Nanobody replacements against a bacterial ribonuclease HI family protein

Target: MRKLYLYTDGASLGNPGPAGIGIILKDEEGKVLKQLGEPIGVATNNEAEYQALLRGLEEAIRCGVEHLVWYTDSELLARQWQGKYTVRSPNLRVLFQKARQLASRIPRMEVYHQAREHNHAADRLARKAARRVQSAP

Starting nanobody (the binder, numbered sequentially along its chain): EVQLVESGGGVVQPGGSLRLSCVASRIIVSLSSMAWYRQTPGNQRDWLATIKSSGRIFYADSVKGRFTVSRDNAKNTVYLQMNSLRPEDTALYYCRDDDRDYWGQGTLVTVSS

Computed backbone of the complex, before any changes:
Amino acid sequence: MRKLYLYTDGASLGNPGPAGIGIILKDEEGKVLKQLGEPIGVATNNEAEYQALLRGLEEAIRCGVEHLVWYTDSELLARQWQGKYTVRSPNLRVLFQKARQLASRIPRMEVYHQAREHNHAADRLARKAARRVQSAP
Amino acid sequence: EVQLVESGGGVVQPGGSLRLSCVASRIIVSLSSMAWYRQTPGNQRDWLATIKSSGRIFYADSVKGRFTVSRDNAKNTVYLQMNSLRPEDTALYYCRDDDRDYWGQGTLVTVSS
């Protein structure tokens, strides 16, 4: 059973503001299979967090994941994923539904809300990507 | 306050069948990723099968072809149909809401002569 670890973070330099995402996908041995930071234009913090999840799920599926362990420092995303919080925003609901559709292709998935210290690399990639949006002409 | 209550366990001969039920309260099973696990004493819980909110179903290789997951949304219930049972299927069987990390108390299945 192919088990992968996904670390996601979204950053916005305002709320909304210049935004970016960061993802890191690792195998069980700690080998980085995918690492990326991408600008996503203007978005809220929560929109950026969901965009990071969407991109992370796509990459995990391309890598043939069967058991995904997903780490996020966003309490809102983790609780919305768990069904403990309602997704009321129309924009976030669209992103949430897309994420659920992608996750439906993965046999086993778990989410963990973790302190930022376990998510440093994803956070750094997201903030760097957001700053590139801010600097664009 | 979420409760998952498994039932349908019992003693059965090798080659026999059992149907396990998991009745949920305070969640809607069709909106969750619902799964079945089993555990023998001294071991970790083994994943057996998952039914996703979309209705897509996945099985562990060890039970594929013998076990079938289904759900009845009107009864808020998930089922595990177990066929061609073997002595090594003897275990405590758990229902889990994988999204919320809630477990039932389990139902015991014993496969013996």
């Amino acid at each position: 059973m192919r088990k992968l670890y996904l670390y996601t973070d979204g950053a916005s330099l305002g709320n909304p503001g210049p935004a970016g995402i960061g993802i890191i996908l690792k195998d069980e041995e700690g080998k980085v299979l995918k690492q990326l930071g991408e600008p996503i234009g203007v978005a809220t913090n929560n929109e950026a967090e969901y965009q990071a999840l969407l991109r992370g799920l796509e990459e995990a599926i391309r890598c043939g994941v069967e058991h995904l362990v997903w780490y996020t420092d966003s309490e809102l995303l983790a609780r919305q994923w768990q069904g403990k919080y309602t997704v009321r925003s129309p924009n976030l609901r669209v992103l949430f539904q897309k994420a659920r559709q992608l996750a439906s292709r993965i046999p086993r998935m778990e989410v963990y809300h973790q302190a930022r210290e376990h998510n440093h690399a994803a956070d750094r990639l997201a903030r760097k990507a957001a700053r590139r949006v801010q600097s664009a002409p | 306050e979420v409760q998952l209550v498994e039932s349908g366990g019992g003693v059965v001969q090798p080659g026999g069948s059992l149907r396990l039920s998991c009745v949920a309260s305070r969640i809607i099973v069709s909106l969750s990723s619902m799964a079945w696990y089993r555990q023998t004493p001294g071991n970790q819980r083994d994943w057996l099968a998952t039914i996703k909110s979309s209705g897509r179903i996945f099985y562990a290789d060890s039970v594929k072809g013998r076990f079938t997951v289904s759900r009845d949304n009107a009864k808020n219930t998930v089922y595990l149909q177990m066929n061609s049972l073997r002595p090594e299927d003897t275990a405590l069987y758990y229902c889990r809401d994988d999204d919320r990390d809630y477990w039932g108390q389990g139902t015991l299945v014993t496969v013996s002569s």

All structures and binding changes here are computed predictions, not laboratory measurements.

1. Problem: Binder Ser33, in CDR1, has no steady target contact. What does p.Ser33Thr do to the starting design, our first template (the running best)? Solution: Computed binding goes down sharply, and no reliable complex is predicted. The contacts do not explain why one added methyl group matters so much.

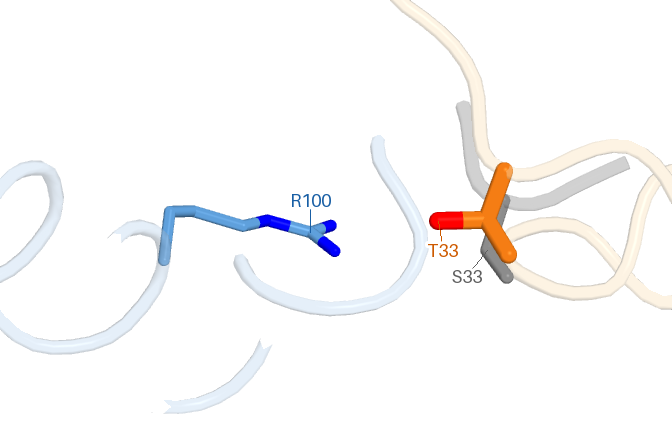
The p.Ser33Thr replacement near target Arg100, with the old side chain gray, the new one orange and the target blue. Only one of the repeated predictions is pictured each time, with dashes for its possible hydrogen bonds; only those that persist from model to model count as bonds in the text.

2. Problem: Binder Leu31, in CDR1, grazes the target's helical Arg100. How does p.Leu31Asp fare? Solution: Computed binding is essentially unchanged, so the template stays. Aspartate also just grazes that arginine, apparently gaining nothing from its opposite charge.

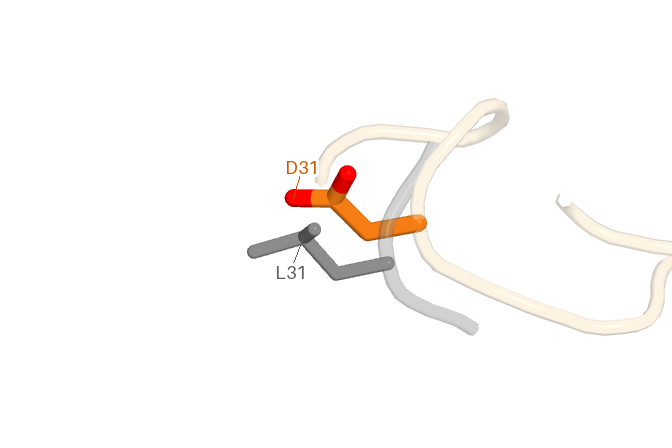
The p.Leu31Asp replacement, with no target residue near enough to draw.

3. Problem: Binder Leu31 brushes target Arg100, and Ser54 in CDR2 brushes target Ser104. What follows from p.Leu31Ser/p.Ser54Val? Solution: Computed binding goes up, and this becomes the template. Both new residues keep the same faint contacts, which leaves the gain unexplained and neither replacement individually credited.

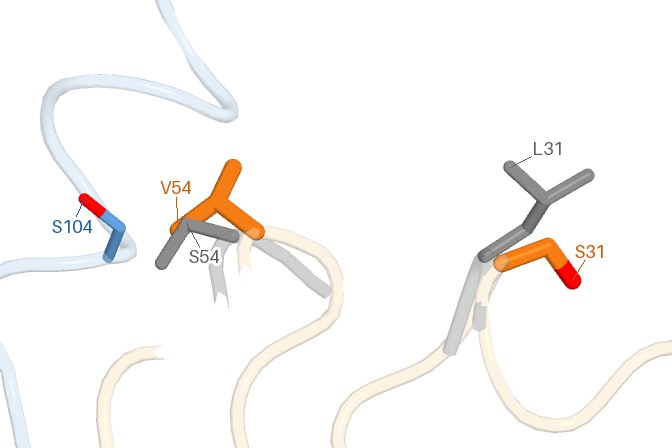
The p.Leu31Ser/p.Ser54Val replacements, with target Ser104.

4. Problem: Binder Lys52, in CDR2, hydrogen-bonds to the backbone of target Ala103 and Ile106 and rests against Ser104. Binder Asp99, in CDR3, forms a salt bridge with target Arg100. What about p.Lys52Gln/p.Asp99Glu? Solution: Computed binding drops steeply, leaving no dependable pose. Lysine's positive tip probably suits the backbone carbonyls exposed at the end of the target helix better than neutral glutamine does, though either replacement could be responsible.

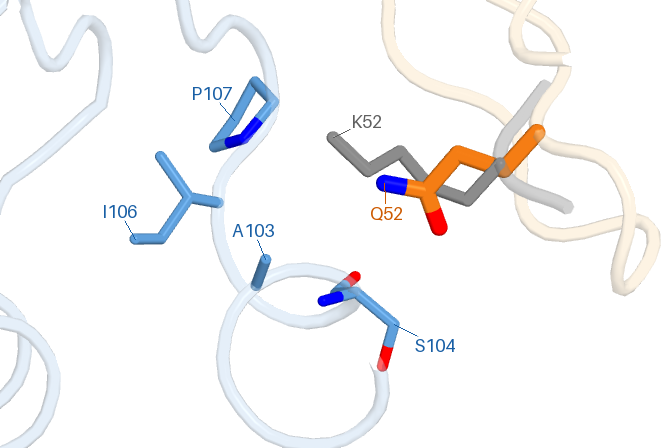
The p.Lys52Gln replacement beside target Ala103, Ser104, Ile106 and Pro107.

5. Problem: Binder Phe58, in CDR2, lies against target Arg105, Ile106 and Pro107, where the helix gives way to a loop. What is the effect of p.Phe58Ile? Solution: Computed binding goes far down, and the binder cannot be placed with confidence. Isoleucine is hydrophobic too, but its branched shape probably cannot substitute for a flat ring against proline and the neighboring residues.

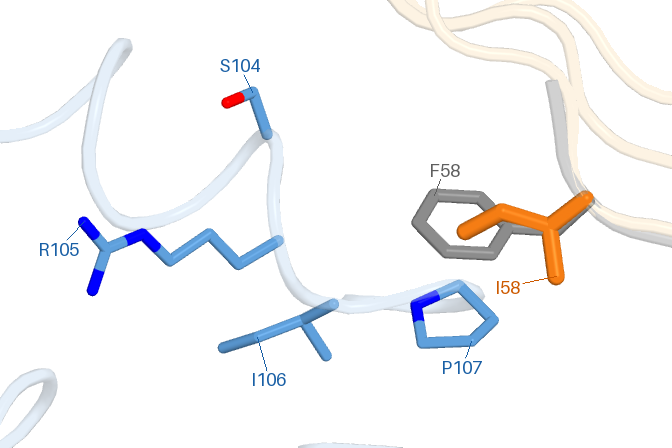
The p.Phe58Ile replacement overlaid on the template's pose, with target Ser104 through Pro107.

6. Problem: Binder Lys52 bonds to the backbone of target Ala103 and Ile106, while the binder's Arg100, in CDR3, leans on target Gln82. How does p.Lys52Glu/p.Arg100Met compare? Solution: There is a large fall in computed binding, with no trustworthy complex. A negative glutamate would be expected to repel the carbonyl oxygens that lysine engages, but methionine's share cannot be separated.

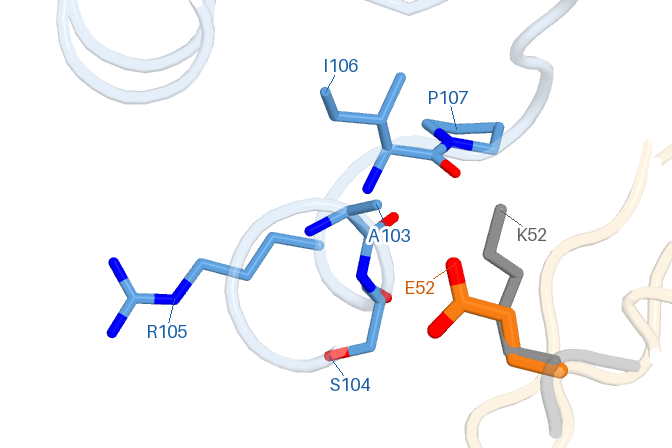
The p.Lys52Glu replacement overlaid on the template's pose, with target Ala103 through Pro107.

7. Problem: Binder Ser31 barely reaches target Arg100, with which binder Asp99 forms its salt bridge. What comes of p.Ser31Gln/p.Asp99Asn? Solution: Computed binding holds about level, and the template is kept. Gln31 makes no steady contact, and Asn99 only skims target Trp81, Gln82 and Arg100. The salt bridge seems dispensable, unless the two replacements offset each other.

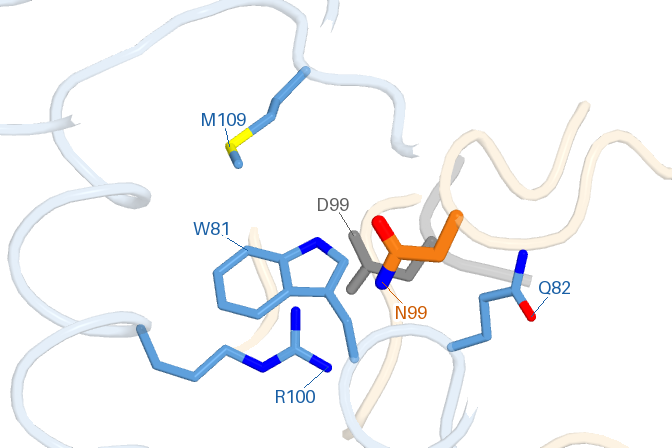
The p.Asp99Asn replacement among target Trp81, Gln82, Arg100 and Met109.

8. Problem: Binder Lys52 donates hydrogen bonds to the backbone of target Ala103 and Ile106. What happens with p.Lys52Trp alone? Solution: Computed binding goes down heavily, and no convincing pose emerges. This isolates position 52: a bulky, neutral ring probably cannot bridge two carbonyls as lysine's slender, charged side chain does.

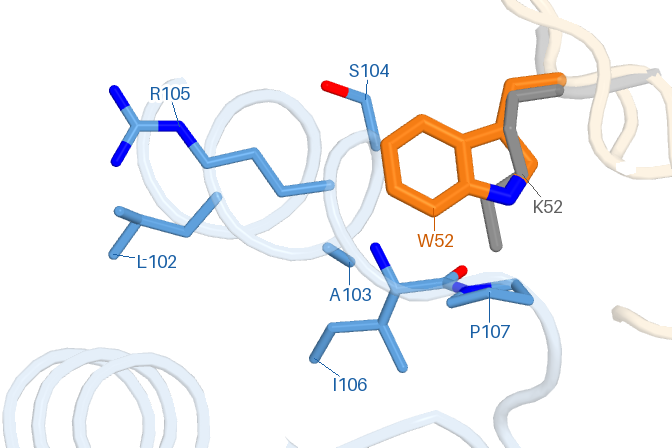
The p.Lys52Trp replacement overlaid on the template's pose, with target Leu102 through Pro107.

9. Problem: The binder's Arg100 rests on the target's helical Gln82. Where does p.Arg100Glu lead? Solution: Down goes computed binding, by a wide margin, and the complex becomes uncertain. A negative charge may be unwelcome beside the target backbone here, though the contacts do not establish this.

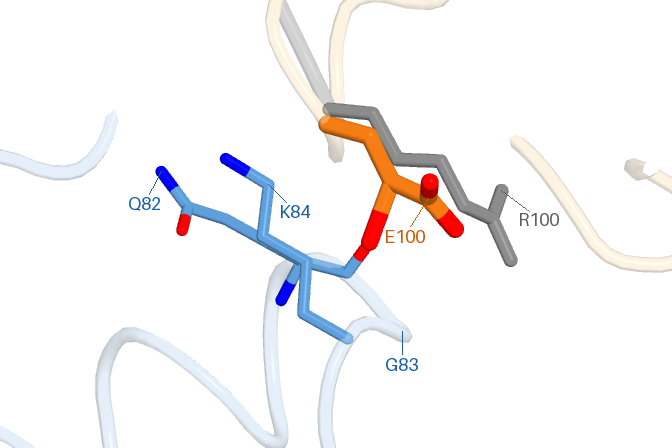
The p.Arg100Glu replacement near target Gln82, Gly83 and Lys84.

10. Problem: Binder Phe58 covers target Arg105, Ile106 and Pro107. How does p.Phe58Trp perform? Solution: Computed binding goes down. Tryptophan still lies against Arg105 and Pro107 but loses Ile106. An aromatic face seems to preserve the pose, while the larger ring fits less snugly.

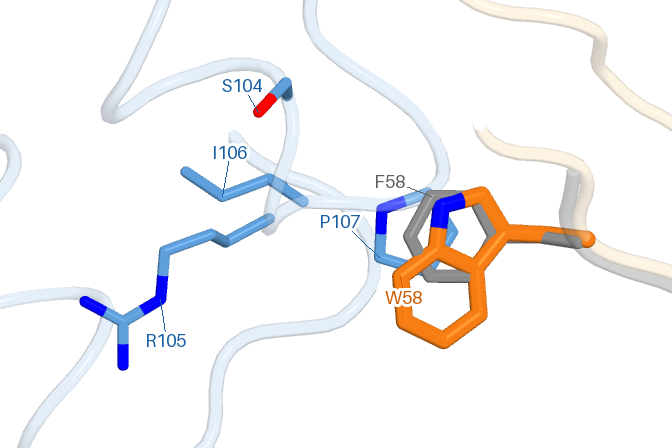
The p.Phe58Trp replacement beside target Ser104 through Pro107.

11. Problem: The template still has Phe58 against target Arg105, Ile106 and Pro107. What does p.Phe58Ala do? Solution: Computed binding falls a long way, with no reliable placement of the binder. A lone methyl group presumably leaves the patch uncovered. With isoleucine and tryptophan, this suggests that both ring shape and size matter.

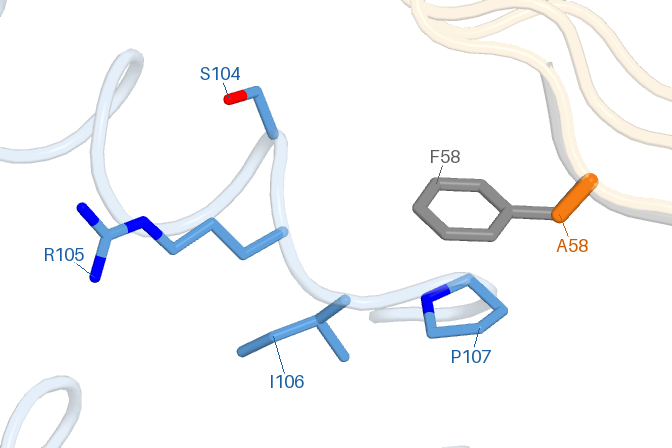
The p.Phe58Ala replacement overlaid on the template's pose, with target Ser104 through Pro107.

12. Problem: Binder Thr50, in CDR2, hydrogen-bonds to the backbone of target Pro107. What results from p.Thr50Leu? Solution: Computed binding goes down greatly, and no pose is credible. Leucine lacks the hydroxyl needed for that bond, and its extra bulk may crowd the target loop.

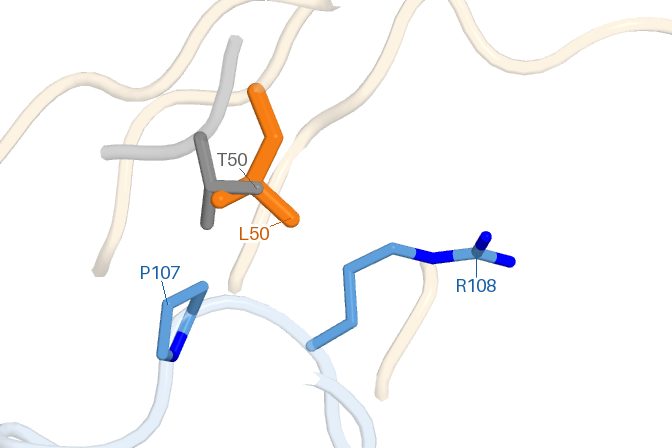
The p.Thr50Leu replacement beside target Pro107 and Arg108.

13. Problem: Binder Phe58 contacts target Arg105, Ile106 and Pro107, and Asp98 in CDR3 brushes Met109 on a target strand. What about p.Phe58Trp/p.Asp98Ala? Solution: The pair sends computed binding far down, without a dependable complex. Tryptophan alone costs less, so losing Asp98 appears to add harm in this setting, for reasons its faint contact does not reveal.

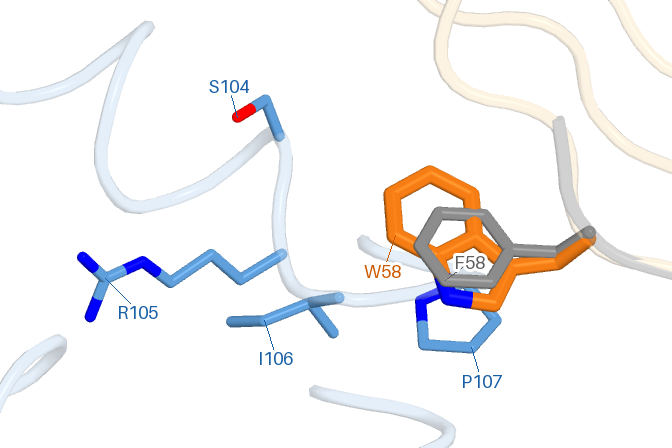
The p.Phe58Trp replacement overlaid on the template's pose, with target Ser104 through Pro107.

14. Problem: Binder Asp99 pairs with the charge of target Arg100. How does p.Asp99Tyr fare? Solution: Computed binding goes up, and this design is the new template. Tyrosine settles against the target's helical Trp81 and Arg100. A broad ring against tryptophan and arginine seems worth more than the salt bridge, consistent with the tolerance of neutral asparagine in trial 7.

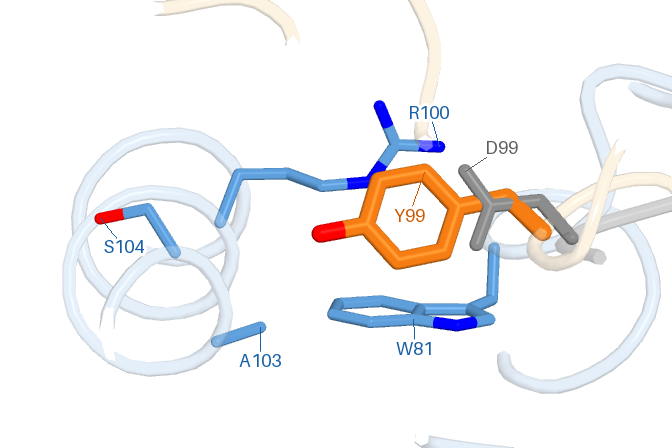
The p.Asp99Tyr replacement among target Trp81, Arg100, Ala103 and Ser104.

15. Problem: Binder Thr50 bonds to the backbone of target Pro107, while Tyr102 in CDR3 has no steady target contact. What follows from p.Thr50Tyr/p.Tyr102Trp? Solution: Computed binding drops sharply, and the pose is unresolved. Tyrosine's hydroxyl probably sits too far out to replace threonine's. That fits the leucine result, although Trp102 may contribute.

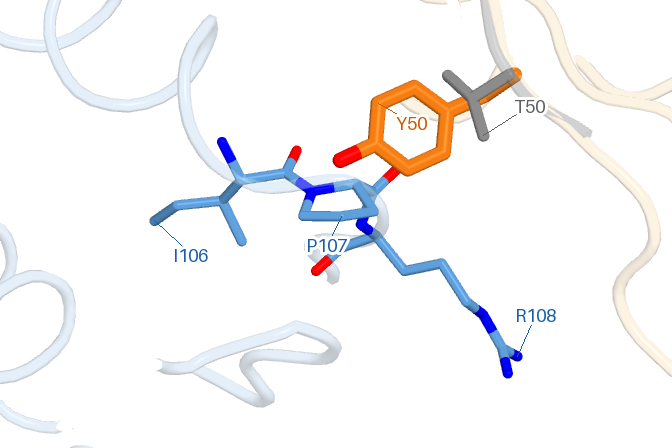
The p.Thr50Tyr replacement overlaid on the template's pose, with target Ile106, Pro107 and Arg108.

16. Problem: Binder Lys52 keeps its two backbone bonds and now rests on target Ser104 and Pro107, while binder Asp98 grazes target Pro107 and Met109. What does p.Lys52Ile/p.Asp98Met do? Solution: Computed binding goes down steeply, with no trustworthy arrangement. Isoleucine's side chain cannot donate hydrogen bonds, a plausible cause, but Met98 is not tested separately.

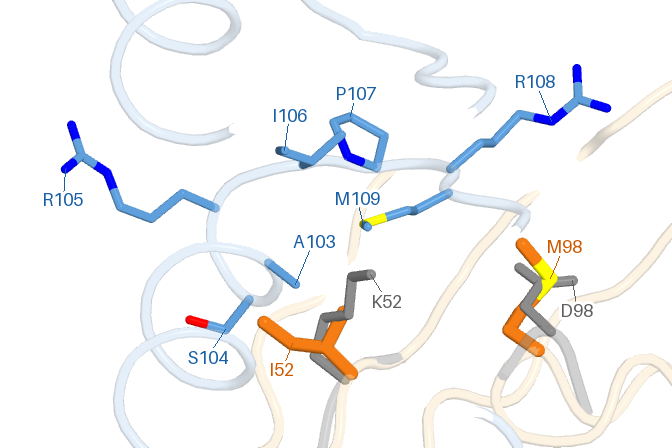
The p.Lys52Ile/p.Asp98Met replacements overlaid on the template's pose, with target Ala103 through Met109.

17. Problem: In this template, binder Arg56 in CDR2 hydrogen-bonds to the backbone of target Ser104, and binder Arg100 leans on target Gln82. How does p.Arg56Asp/p.Arg100His compare? Solution: A large decline in computed binding follows, and no complex is confidently predicted. Aspartate cannot donate to a backbone carbonyl as arginine can, but histidine may share the blame.

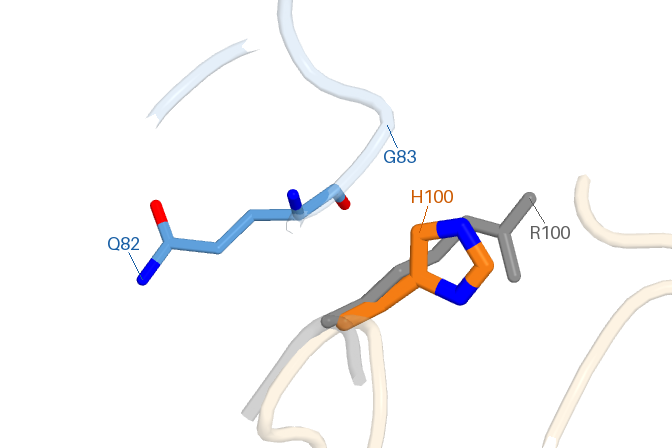
The p.Arg100His replacement near target Gln82 and Gly83.

18. Problem: The binder's Arg100 still rests on target Gln82. What is the effect of p.Arg100Val? Solution: Computed binding goes up substantially, and the replacement is kept. Valine hardly touches Gln82, but binder Tyr99 gains a backbone hydrogen bond to it and packing against target Met109. Binder Ser31 gains a backbone hydrogen bond to target Arg100, while Lys52 loses its packing on target Pro107. A compact, neutral residue may let CDR3 settle better than arginine or glutamate allows, so the benefit appears to come through other residues.

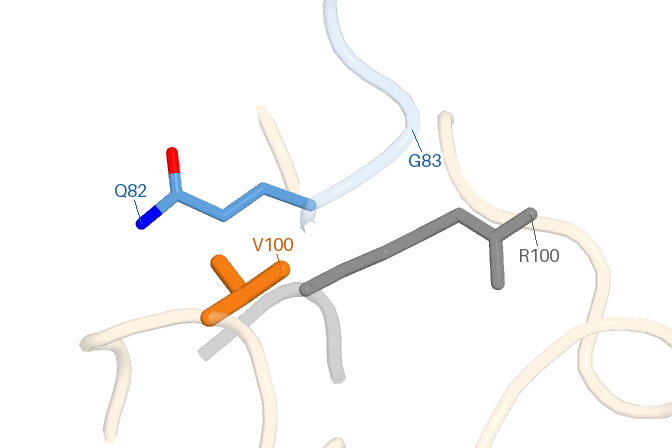
The p.Arg100Val replacement near target Gln82 and Gly83.

The best design comes from trial 18 and carries p.Leu31Ser/p.Ser54Val/p.Asp99Tyr/p.Arg100Val. Its interface is confidently modelled, and its computed binding is far above that of the start.

Final nanobody: EVQLVESGGGVVQPGGSLRLSCVASRIIVSSSSMAWYRQTPGNQRDWLATIKSVGRIFYADSVKGRFTVSRDNAKNTVYLQMNSLRPEDTALYYCRDDYVDYWGQGTLVTVSS

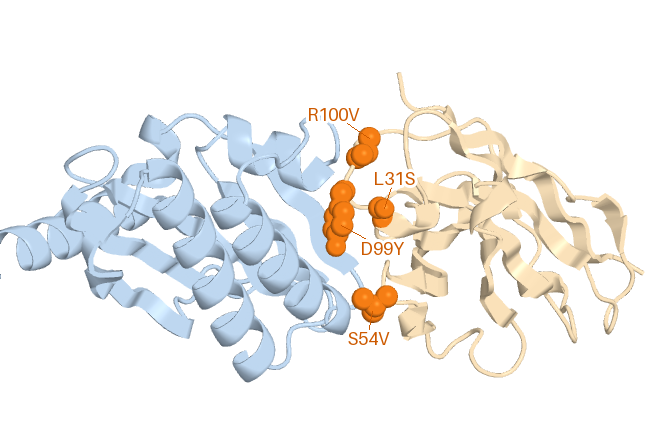
The whole final complex, with the target pale blue, the binder pale orange and the changed side chains as orange spheres.

Against this target, the predictions favor a binder that holds the helix end and loop from Ala103 to Pro107. That calls for lysine at binder position 52 and a small hydroxyl-bearing threonine at 50, both bonding to the target backbone, with phenylalanine at 58 covering the patch. Framework Tyr37 and Trp47, never varied here, pack against target Arg108, and Trp47 also meets target Met1 and Pro107.

On the neighboring patch, the predictions prefer an aromatic tyrosine at binder position 99 against target Trp81, Arg100 and Met109, followed by a compact valine at 100. Binder position 31 is comparatively tolerant, and Ser31 and Val54 are supported only as a pair. The predictions argue against replacing binder Lys52, enlarging Thr50 or Ser33, resizing the ring at 58, or placing glutamate at 100. Replacing binder Arg56 or Asp98 also looks risky, though that evidence comes only from paired replacements.